# Shaping a nanobody against ribosomal protein uL24

How does a binder grip a surface made of strands and loops, where charged side chains lie beside greasy ones? Exposed backbone needs hydrogen-bond partners, hydrophobic groups need cover, and any polar contact must repay the cost of displacing water. Such a site is found on the target here, large ribosomal subunit protein uL24 from Campylobacter jejuni subsp. jejuni serotype O:6.

Target sequence: MAVKLKIKKGDSVKVITGDDKGKTGKVLAVYPKTLKVVVEGCKIAKKAIKPSEKNPNGGFINKEMPMDISNVAKVQE

Starting nanobody: QVQLVESGGGLVQAGGSLRLSCAASGRSISDYGMGWFRQAPGKEREFVAAITRSGGYTYYADSVKGRFTISRDNAKNTVYLQMNSLKPEDTAVYYCAAAGPGISASTYEESYIYWGQGTQVTVSS

Modelled complex:
């Protein structure tokens, strides 16, 4: 069940499946109870802020969402 | 609580360079996405640059892209803004800010929960 529990915050990992396959990133958080990890730059939930009279250029808010720990592998150094 | 103190502002001629520093205390900034904003007299505060928690990704306002570089040194608990090819339009008070929990980066100032006092940058023609 918890095959990837050796992964800890600060580790470098590679995404091995899904939309972010092939990306590497630092582990930002580990959630052992739900078997999830947060990897910098991966599984980004982007909220686009549309242009308006007060904000003519618009903008964004980016947040890394948790992914299944089985989707990543620790990068050996 | 995180306390942010900007430094490195000043008067510089157009075409010149300045490097701003944002020293943090109270807590390590390694858990925070960080950003720079600026406010010129009589204008709304606007987004300049953002950097993710480990520094892996950076974002810039179109008006500064190619000229400004945001960076961080988490061991020194400090964020930097290298400003090159400065223009009079860059004249403003520059603010360092730390984003709320879970936010990677944002151009939206209300995403930022800790703010510095600001440092004045004046670019003469």
């Amino acid at each position: 069940m918890a095959v990837k529990l050796k992964i800890k915050k600060g580790d470098s990992v590679k995404v091995i499946t899904g939309d972010d396959k092939g990306k590497t990133g630092k582990v930002l958080a580990v959630y052992p109870k739900t078997l999830k990890v947060v990897v910098e730059g991966c599984k980004i939930a982007k909220k686009a802020i549309k242009p308006s009279e007060k904000n003519p250029n618009g903008g964004f808010i980016n947040k890394e969402m948790p992914m299944d720990i089985s989707n990543v592998a620790k990068v050996q150094e | 609580q995180v306390q942010l103190v900007e430094s490195g502002g000043g008067l510089v001629q157009a075409g010149g360079s300045l490097r701003l520093s944002c020293a943090a205390s109270g807590r390590s900034i390694s858990d925070y996405g960080m950003g720079w904003f600026r406010q010129a007299p009589g204008k709304e505060r606007e987004f300049v640059a953002a950097i993710t928690r480990s520094g892996g990704y950076t974002y810039y306002a179109d008006s500064v892209k190619g000229r400004f570089t945001i960076s961080r040194d988490n061991a020194k608990n400090t964020v930097y803004l290298q400003m090159n090819s400065l223009k009079p339009e860059d004249t403003a008070v520059y603010y360092c800010a730390a984003a709320g929990p879970g936010i990677s980066a944002s151009t939206y100032e209300e995403s930022y929960i800790y703010w510095g006092q600001g440092t004045q940058v004046t670019v003469s023609s």

Residues are numbered sequentially along each chain, not by an antibody scheme. All structures and outcomes are computed, not measured, and each binding change reflects how a structure prediction model rates that variant's interface.

Each trial edits the parent, meaning the best design so far, and is compared with it. Edits carry forward only when the variant becomes the new parent. The nanobody's binding loops are called CDR1, CDR2 and CDR3.

## The three loops on the target's strands

Problem 1. Relative to the parent, would Gly55Ile/Tyr57Val/Gly102Gln/Ser106Asn be expected to raise or lower binding?

Solution. Lower it, most likely, and the model cannot place the variant with confidence. In the parent, Tyr57 of CDR2 rests on target Glu40 and Gly41, while Ser106 of CDR3 hydrogen-bonds to the backbone of target Phe60 and packs against Ile61. Both of the edited glycines only graze the target. Losing the ring or crowding the loops could be responsible, but the edits cannot be separated.

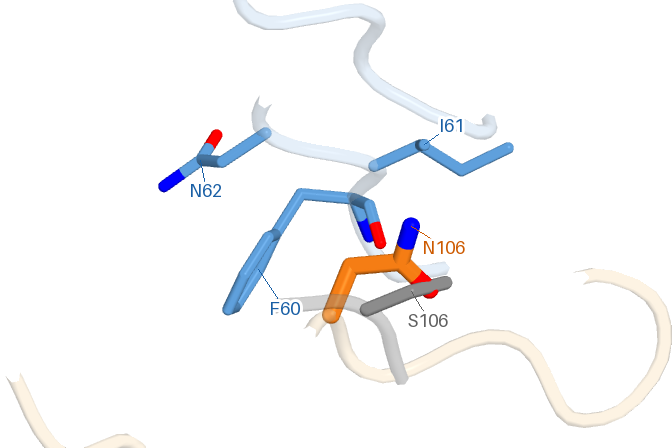
Ser106Asn overlaid on the parent's pose near target Phe60, Ile61 and Asn62, with the old side chain gray, the new one orange and target residues blue. Throughout, dashed lines are the polar contacts of just the one model drawn; a bond that most other predictions lack is treated as absent in the text.

Problem 2. Is Asp31Trp predicted to make the binder stickier?

Solution. No, less sticky, and its pose is uncertain. Asp31 in CDR1 forms a salt bridge with target Lys9. Tryptophan removes the charge and adds a large ring, either of which might unsettle this parent.

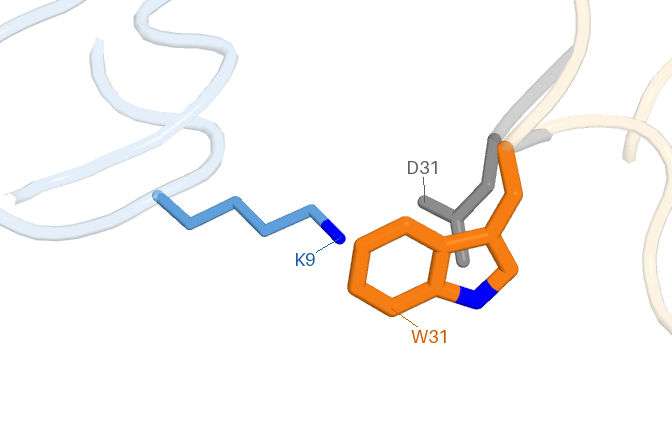
Asp31Trp overlaid on the parent's pose beside target Lys9.

Problem 3. Is Gly56Tyr predicted to strengthen or weaken binding?

Solution. It is predicted to weaken it, with no reliable pose. Gly56 in CDR2 hydrogen-bonds through its backbone to target Glu40. Glycine allows close approaches and unusual backbone angles, which tyrosine may prevent.

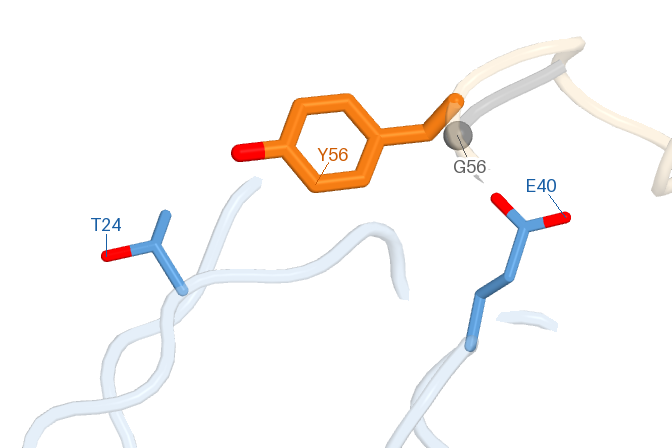
Gly56Tyr with target Thr24 and Glu40.

Problem 4. How would predicted binding shift if the binder took on Tyr57Phe/Tyr59Met/Gly102Arg/Ile103Val?

Solution. It would likely weaken, and no trustworthy pose emerges. The parent's Tyr57 covers target Glu40 and Gly41, Tyr59 lies against target Phe60, and Ile103 meets target Ile61. The edits remove a hydroxyl, a ring and a methylene, respectively, and add a long cation near target Lys63 and Glu64. No single cause can be assigned.

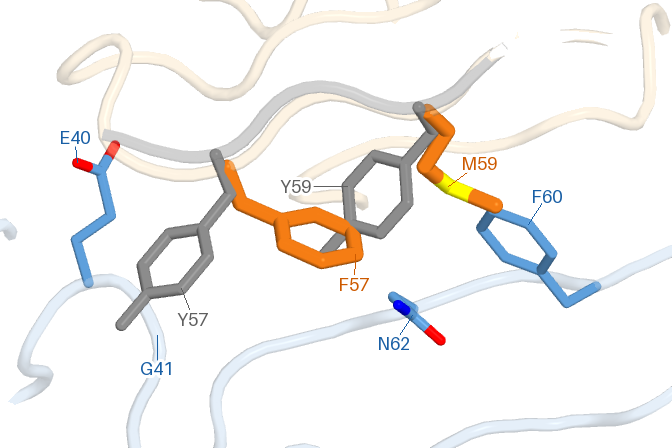
Tyr57Phe/Tyr59Met overlaid on the parent's pose near target Glu40, Gly41, Phe60 and Asn62.

## The interface rim and the loops around target Glu40

Problem 5. Would Glu110Gly be expected to raise or lower binding?

Solution. Raise it, most likely, so this becomes the parent. Neither residue at this CDR3 position holds a steady target contact, and the binder's Tyr108 even loses its packing on target Ile49. The contacts do not explain the gain. Removing a charge or freeing the loop is a possible reason.

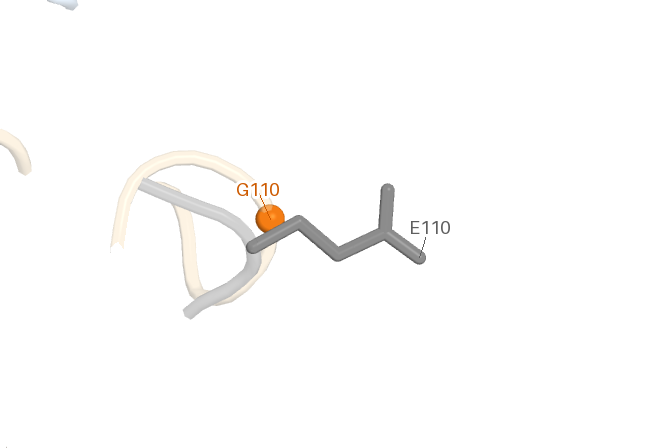
Glu110Gly, with no target residue close enough to draw.

Problem 6. Should Arg53Ala/Ser111Gly make the binder stickier in the model?

Solution. No, less sticky. In this parent, Arg53 of CDR2 packs on target Leu28 and forms a salt bridge with target Glu64. Alanine loses both, keeping only the backbone hydrogen bond to target Glu40. Position 111 brushes target Ile61 either way. Losing arginine's long, charged side chain is the likelier cause, though it is not tested alone.

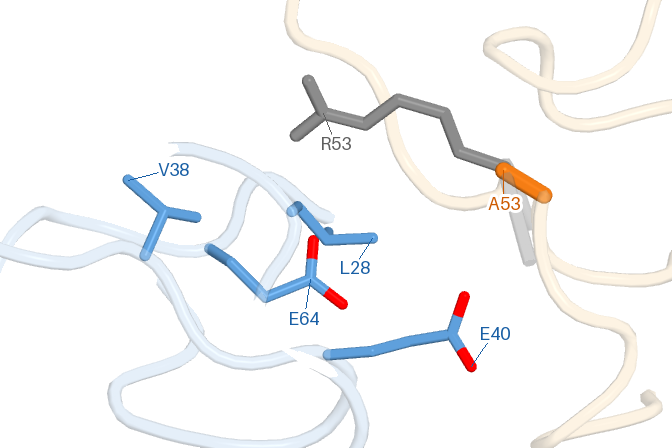
Arg53Ala with target Leu28, Val38, Glu40 and Glu64.

Problem 7. Is Asp31Ala/Ser106Thr predicted to strengthen or weaken binding?

Solution. The prediction is weaker binding. Ala31 gives up the salt bridge to target Lys9, whereas Thr106 preserves serine's contacts with target Phe60 and Ile61. The binder's Tyr108 also regains target Ile49. The lost charge pair is a plausible cause, but a cost from threonine's extra methyl cannot be excluded.

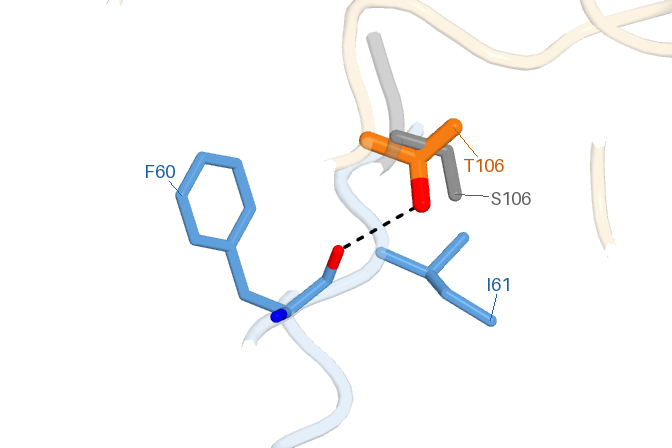
Ser106Thr with target Phe60 and Ile61.

Problem 8. How would modelled binding shift with Gly56His?

Solution. It would likely weaken. His56 loses glycine's backbone hydrogen bond to target Glu40, and its neighbors suffer too. The binder's Thr52 stops packing on that glutamate, Arg53 loses its backbone bond to it, and Ser54 leaves target Lys26, although it gains a bond to the glutamate. As with tyrosine, a side chain here seems to disturb the loop's fit.

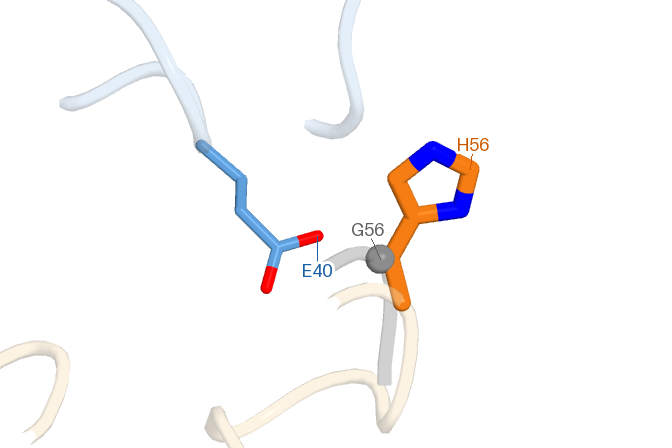
Gly56His beside target Glu40.

Problem 9. Would Ser54Thr/Gly100Ala/Gly102Lys/Ala105Thr be expected to raise or lower binding?

Solution. Raise it, most likely, and all four edits carry forward. Thr54 keeps serine's contacts with target Lys26 and Glu40, adding packing and another hydrogen bond to the glutamate. In CDR3, Thr105 keeps the backbone pairing with target Asn62 and adds a further bond to it. Ala100 has no steady contact, and Lys102 only skims target Lys63 and Glu64. Threonine's compact pairing of hydroxyl and methyl plausibly suits both polar spots, but the credit belongs to the group.

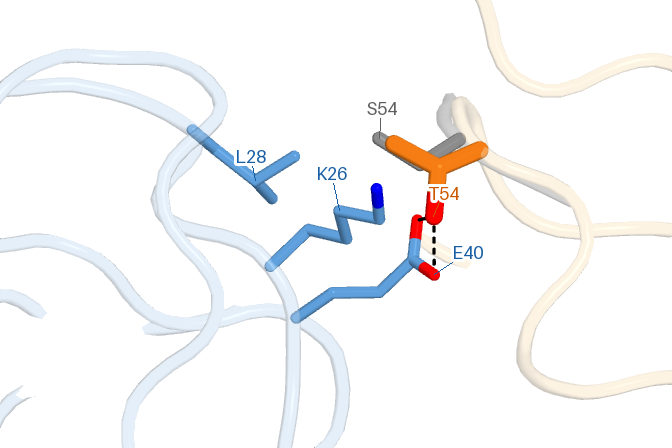
Ser54Thr with target Lys26, Leu28 and Glu40.

Problem 10. Is Gly33Ala/Tyr59Asp expected to make the binder stickier?

Solution. Yes, stickier by prediction, and both edits join the parent. Position 33 in CDR1 has no steady contact before or after, and Asp59 gives up tyrosine's packing on target Phe60. Elsewhere, the binder's Ser106 and Thr107 lose packing, while Ser104 gains target Lys63, Tyr108 gains target Asn55, and framework Glu44 moves from target Lys54 to Pro56. The binder may be settling differently, since the edited residues' own contacts do not explain the improvement.

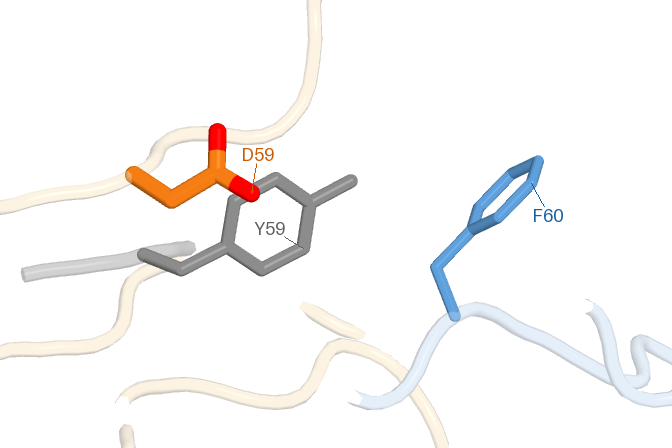
Tyr59Asp beside target Phe60.

Problem 11. Is Asp31Met predicted to strengthen or weaken binding?

Solution. Neither; predicted binding stays about the same, and the parent is retained. Asp31 now barely reaches target Lys9, and methionine makes no steady contact. With the salt bridge already gone, there is apparently little to lose. A position's value can depend on the rest of the design.

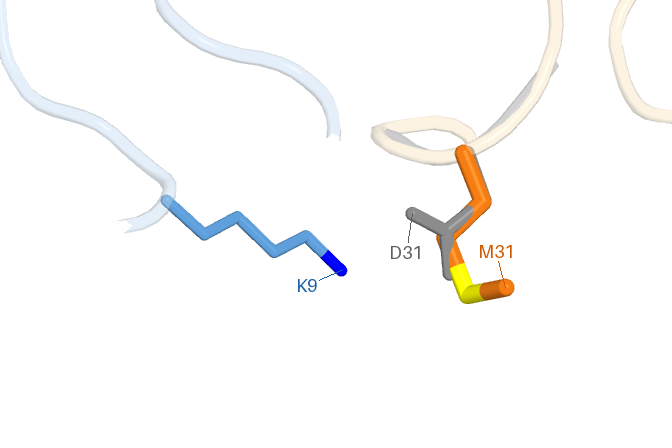
Asp31Met beside target Lys9.

## The CDR3 footprint and the CDR2 turn

Problem 12. How would computed binding shift with Tyr108Ser?

Solution. It would likely weaken. Tyr108 in CDR3 spreads across target Ile49, Asn55, Gly58, Gly59 and Ile61, and hydrogen-bonds to that asparagine. Serine keeps the hydrogen bond but loses all that packing. This single edit suggests that a hydroxyl is not enough, and that the ring's broad cover matters.

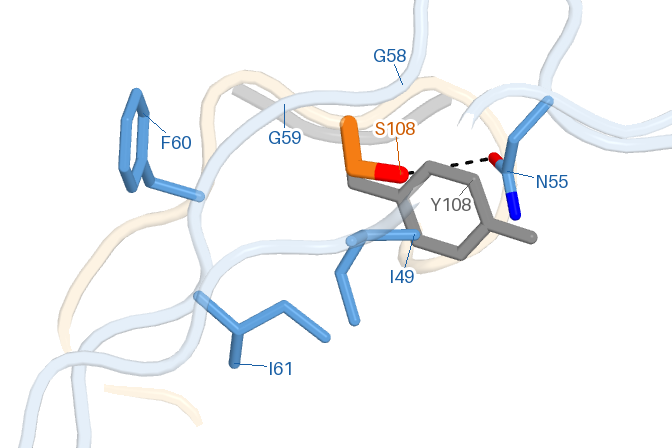
Tyr108Ser with target Ile49, Asn55, Gly58, Gly59, Phe60 and Ile61.

Problem 13. Would Gly56Asn/Gly110Gln be expected to raise or lower binding?

Solution. Lower it sharply, most likely. Asn56 loses the backbone bond to target Glu40, and Gln110 loses glycine's faint touch on target Asn55. The binder's Thr54 also leaves target Lys26, while Tyr57 loses its packing on target Glu40 and its bond to the backbone of target Thr24. The disruption fits the earlier replacements of Gly56, though Gln110 may contribute.

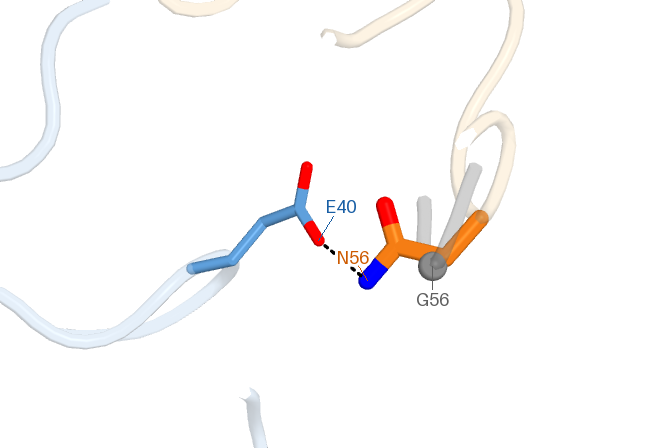
Gly56Asn beside target Glu40.

Problem 14. Is Thr54Trp/Gly55Asn predicted to make the binder stickier?

Solution. No, far less sticky. Trp54 still packs on target Lys26 and keeps its backbone bond to target Glu40, but loses threonine's packing and additional bond there. Asn55 in the binder, like glycine, only grazes that glutamate, and Tyr57 loses its bond to target Thr24. The turn may need small residues, although neither edit is isolated.

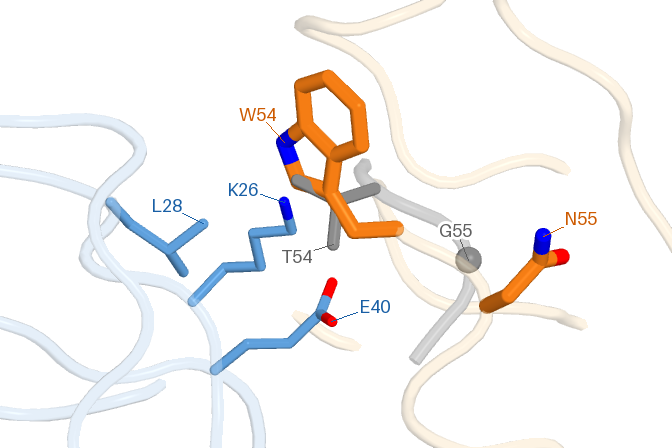
Thr54Trp/Gly55Asn with target Lys26, Leu28 and Glu40.

Problem 15. Is Ser106Met predicted to strengthen or weaken binding?

Solution. It is predicted to weaken it greatly, leaving no dependable pose. Ser106 hydrogen-bonds to the backbone of target Phe60, in the stretch where CDR3 pairs with the target's strand. Methionine has no hydroxyl and is much longer, so it probably sacrifices the bond and may crowd the pairing.

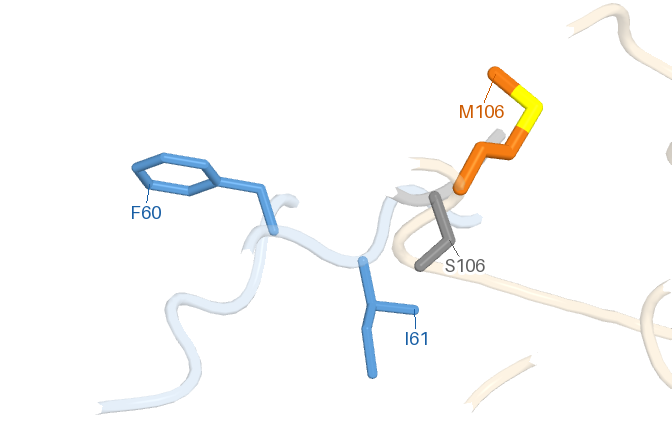
Ser106Met overlaid on the parent's pose near target Phe60 and Ile61.

Problem 16. How would predicted binding shift with Asp31Thr/Arg53Gln/Gly55Asp/Ser104Gly?

Solution. It would likely weaken severely, and the binder's placement becomes uncertain. In the parent, Arg53 lies on target Leu28, and Ser104 pairs with the backbone of target Asn62, packs on it and Lys63, and hydrogen-bonds to target Glu64. Glutamine shortens the first side chain and glycine removes the second. Asp55 could also repel target Glu40, while position 31 has little contact to lose. These possibilities cannot be separated.

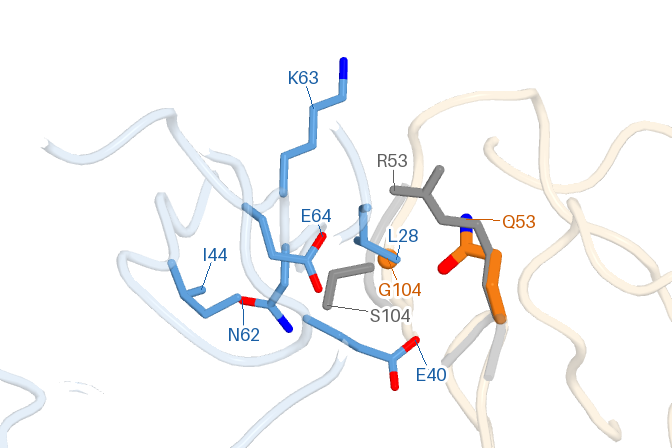
Ser104Gly/Arg53Gln overlaid on the parent's pose near target Leu28, Glu40, Ile44, Asn62, Lys63 and Glu64.

Problem 17. Would Arg53Leu/Tyr57Leu/Ser104Ala/Tyr108Leu be expected to raise or lower binding?

Solution. Lower it a great deal, most likely. Leu53 only brushes target Leu28 and Glu40, and Leu57 trades tyrosine's contacts for packing on target Ile44. Ala104 loses the hydrogen bond to target Glu64. Leu108 keeps tyrosine's packing partners but loses the bond to target Asn55, and the binder's Ser106 loses its bond to target Phe60. Taken together, hydrophobic contact seems a poor substitute for these polar links.

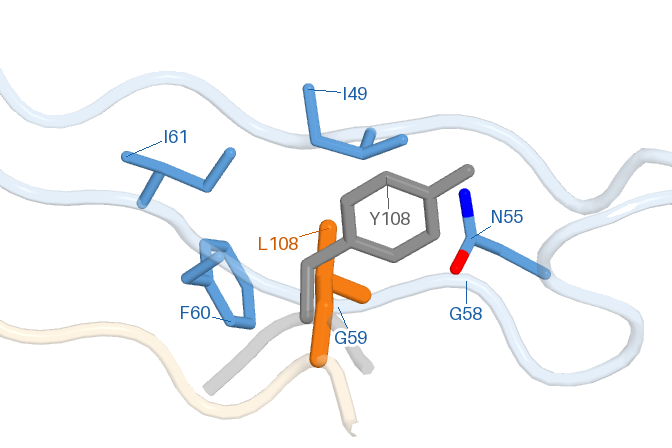
Tyr108Leu with target Ile49, Asn55, Gly58, Gly59, Phe60 and Ile61.

## The whole interface

The best design is the parent established in trial 10, carrying Gly33Ala/Ser54Thr/Tyr59Asp/Gly100Ala/Gly102Lys/Ala105Thr/Glu110Gly. It is predicted to bind far better than the start, and its modelled interface is confident.

Final nanobody: QVQLVESGGGLVQAGGSLRLSCAASGRSISDYAMGWFRQAPGKEREFVAAITRTGGYTDYADSVKGRFTISRDNAKNTVYLQMNSLKPEDTAVYYCAAAAPKISTSTYEGSYIYWGQGTQVTVSS

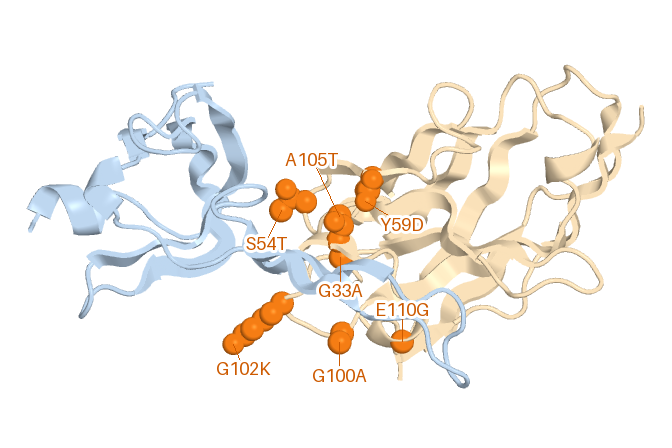
The final complex, with the target pale blue, the binder pale orange and side chains that differ from the start as orange spheres.

What does this target want? Around target Glu40, the predictions favor a compact CDR2 rich in hydrogen bonds, with threonines at 52 and 54 and glycine at 56. Arg53 covers target Leu28, and Tyr57 combines ring packing with a bond to target Thr24. Support for Gly56 is the most direct, since positions 53, 54 and 57 change only in combinations and 52 is untested.

Along target Phe60 to Glu64, they favor backbone pairing by CDR3, with small hydroxyl side chains at 104 to 107 and Ile103 against target Ile61. Position 108 wants a broad side chain over the patch between target Ile49 and Ile61, where tyrosine supplies both cover and a hydrogen bond. At the rim, glycine is preferred to glutamate at 110, while Asp31 appears useful only when it reaches target Lys9.

The predictions argue against adding a side chain at 56, adding bulk at 106, shrinking Tyr108 to serine, and exchanging several polar contacts for purely hydrophobic ones.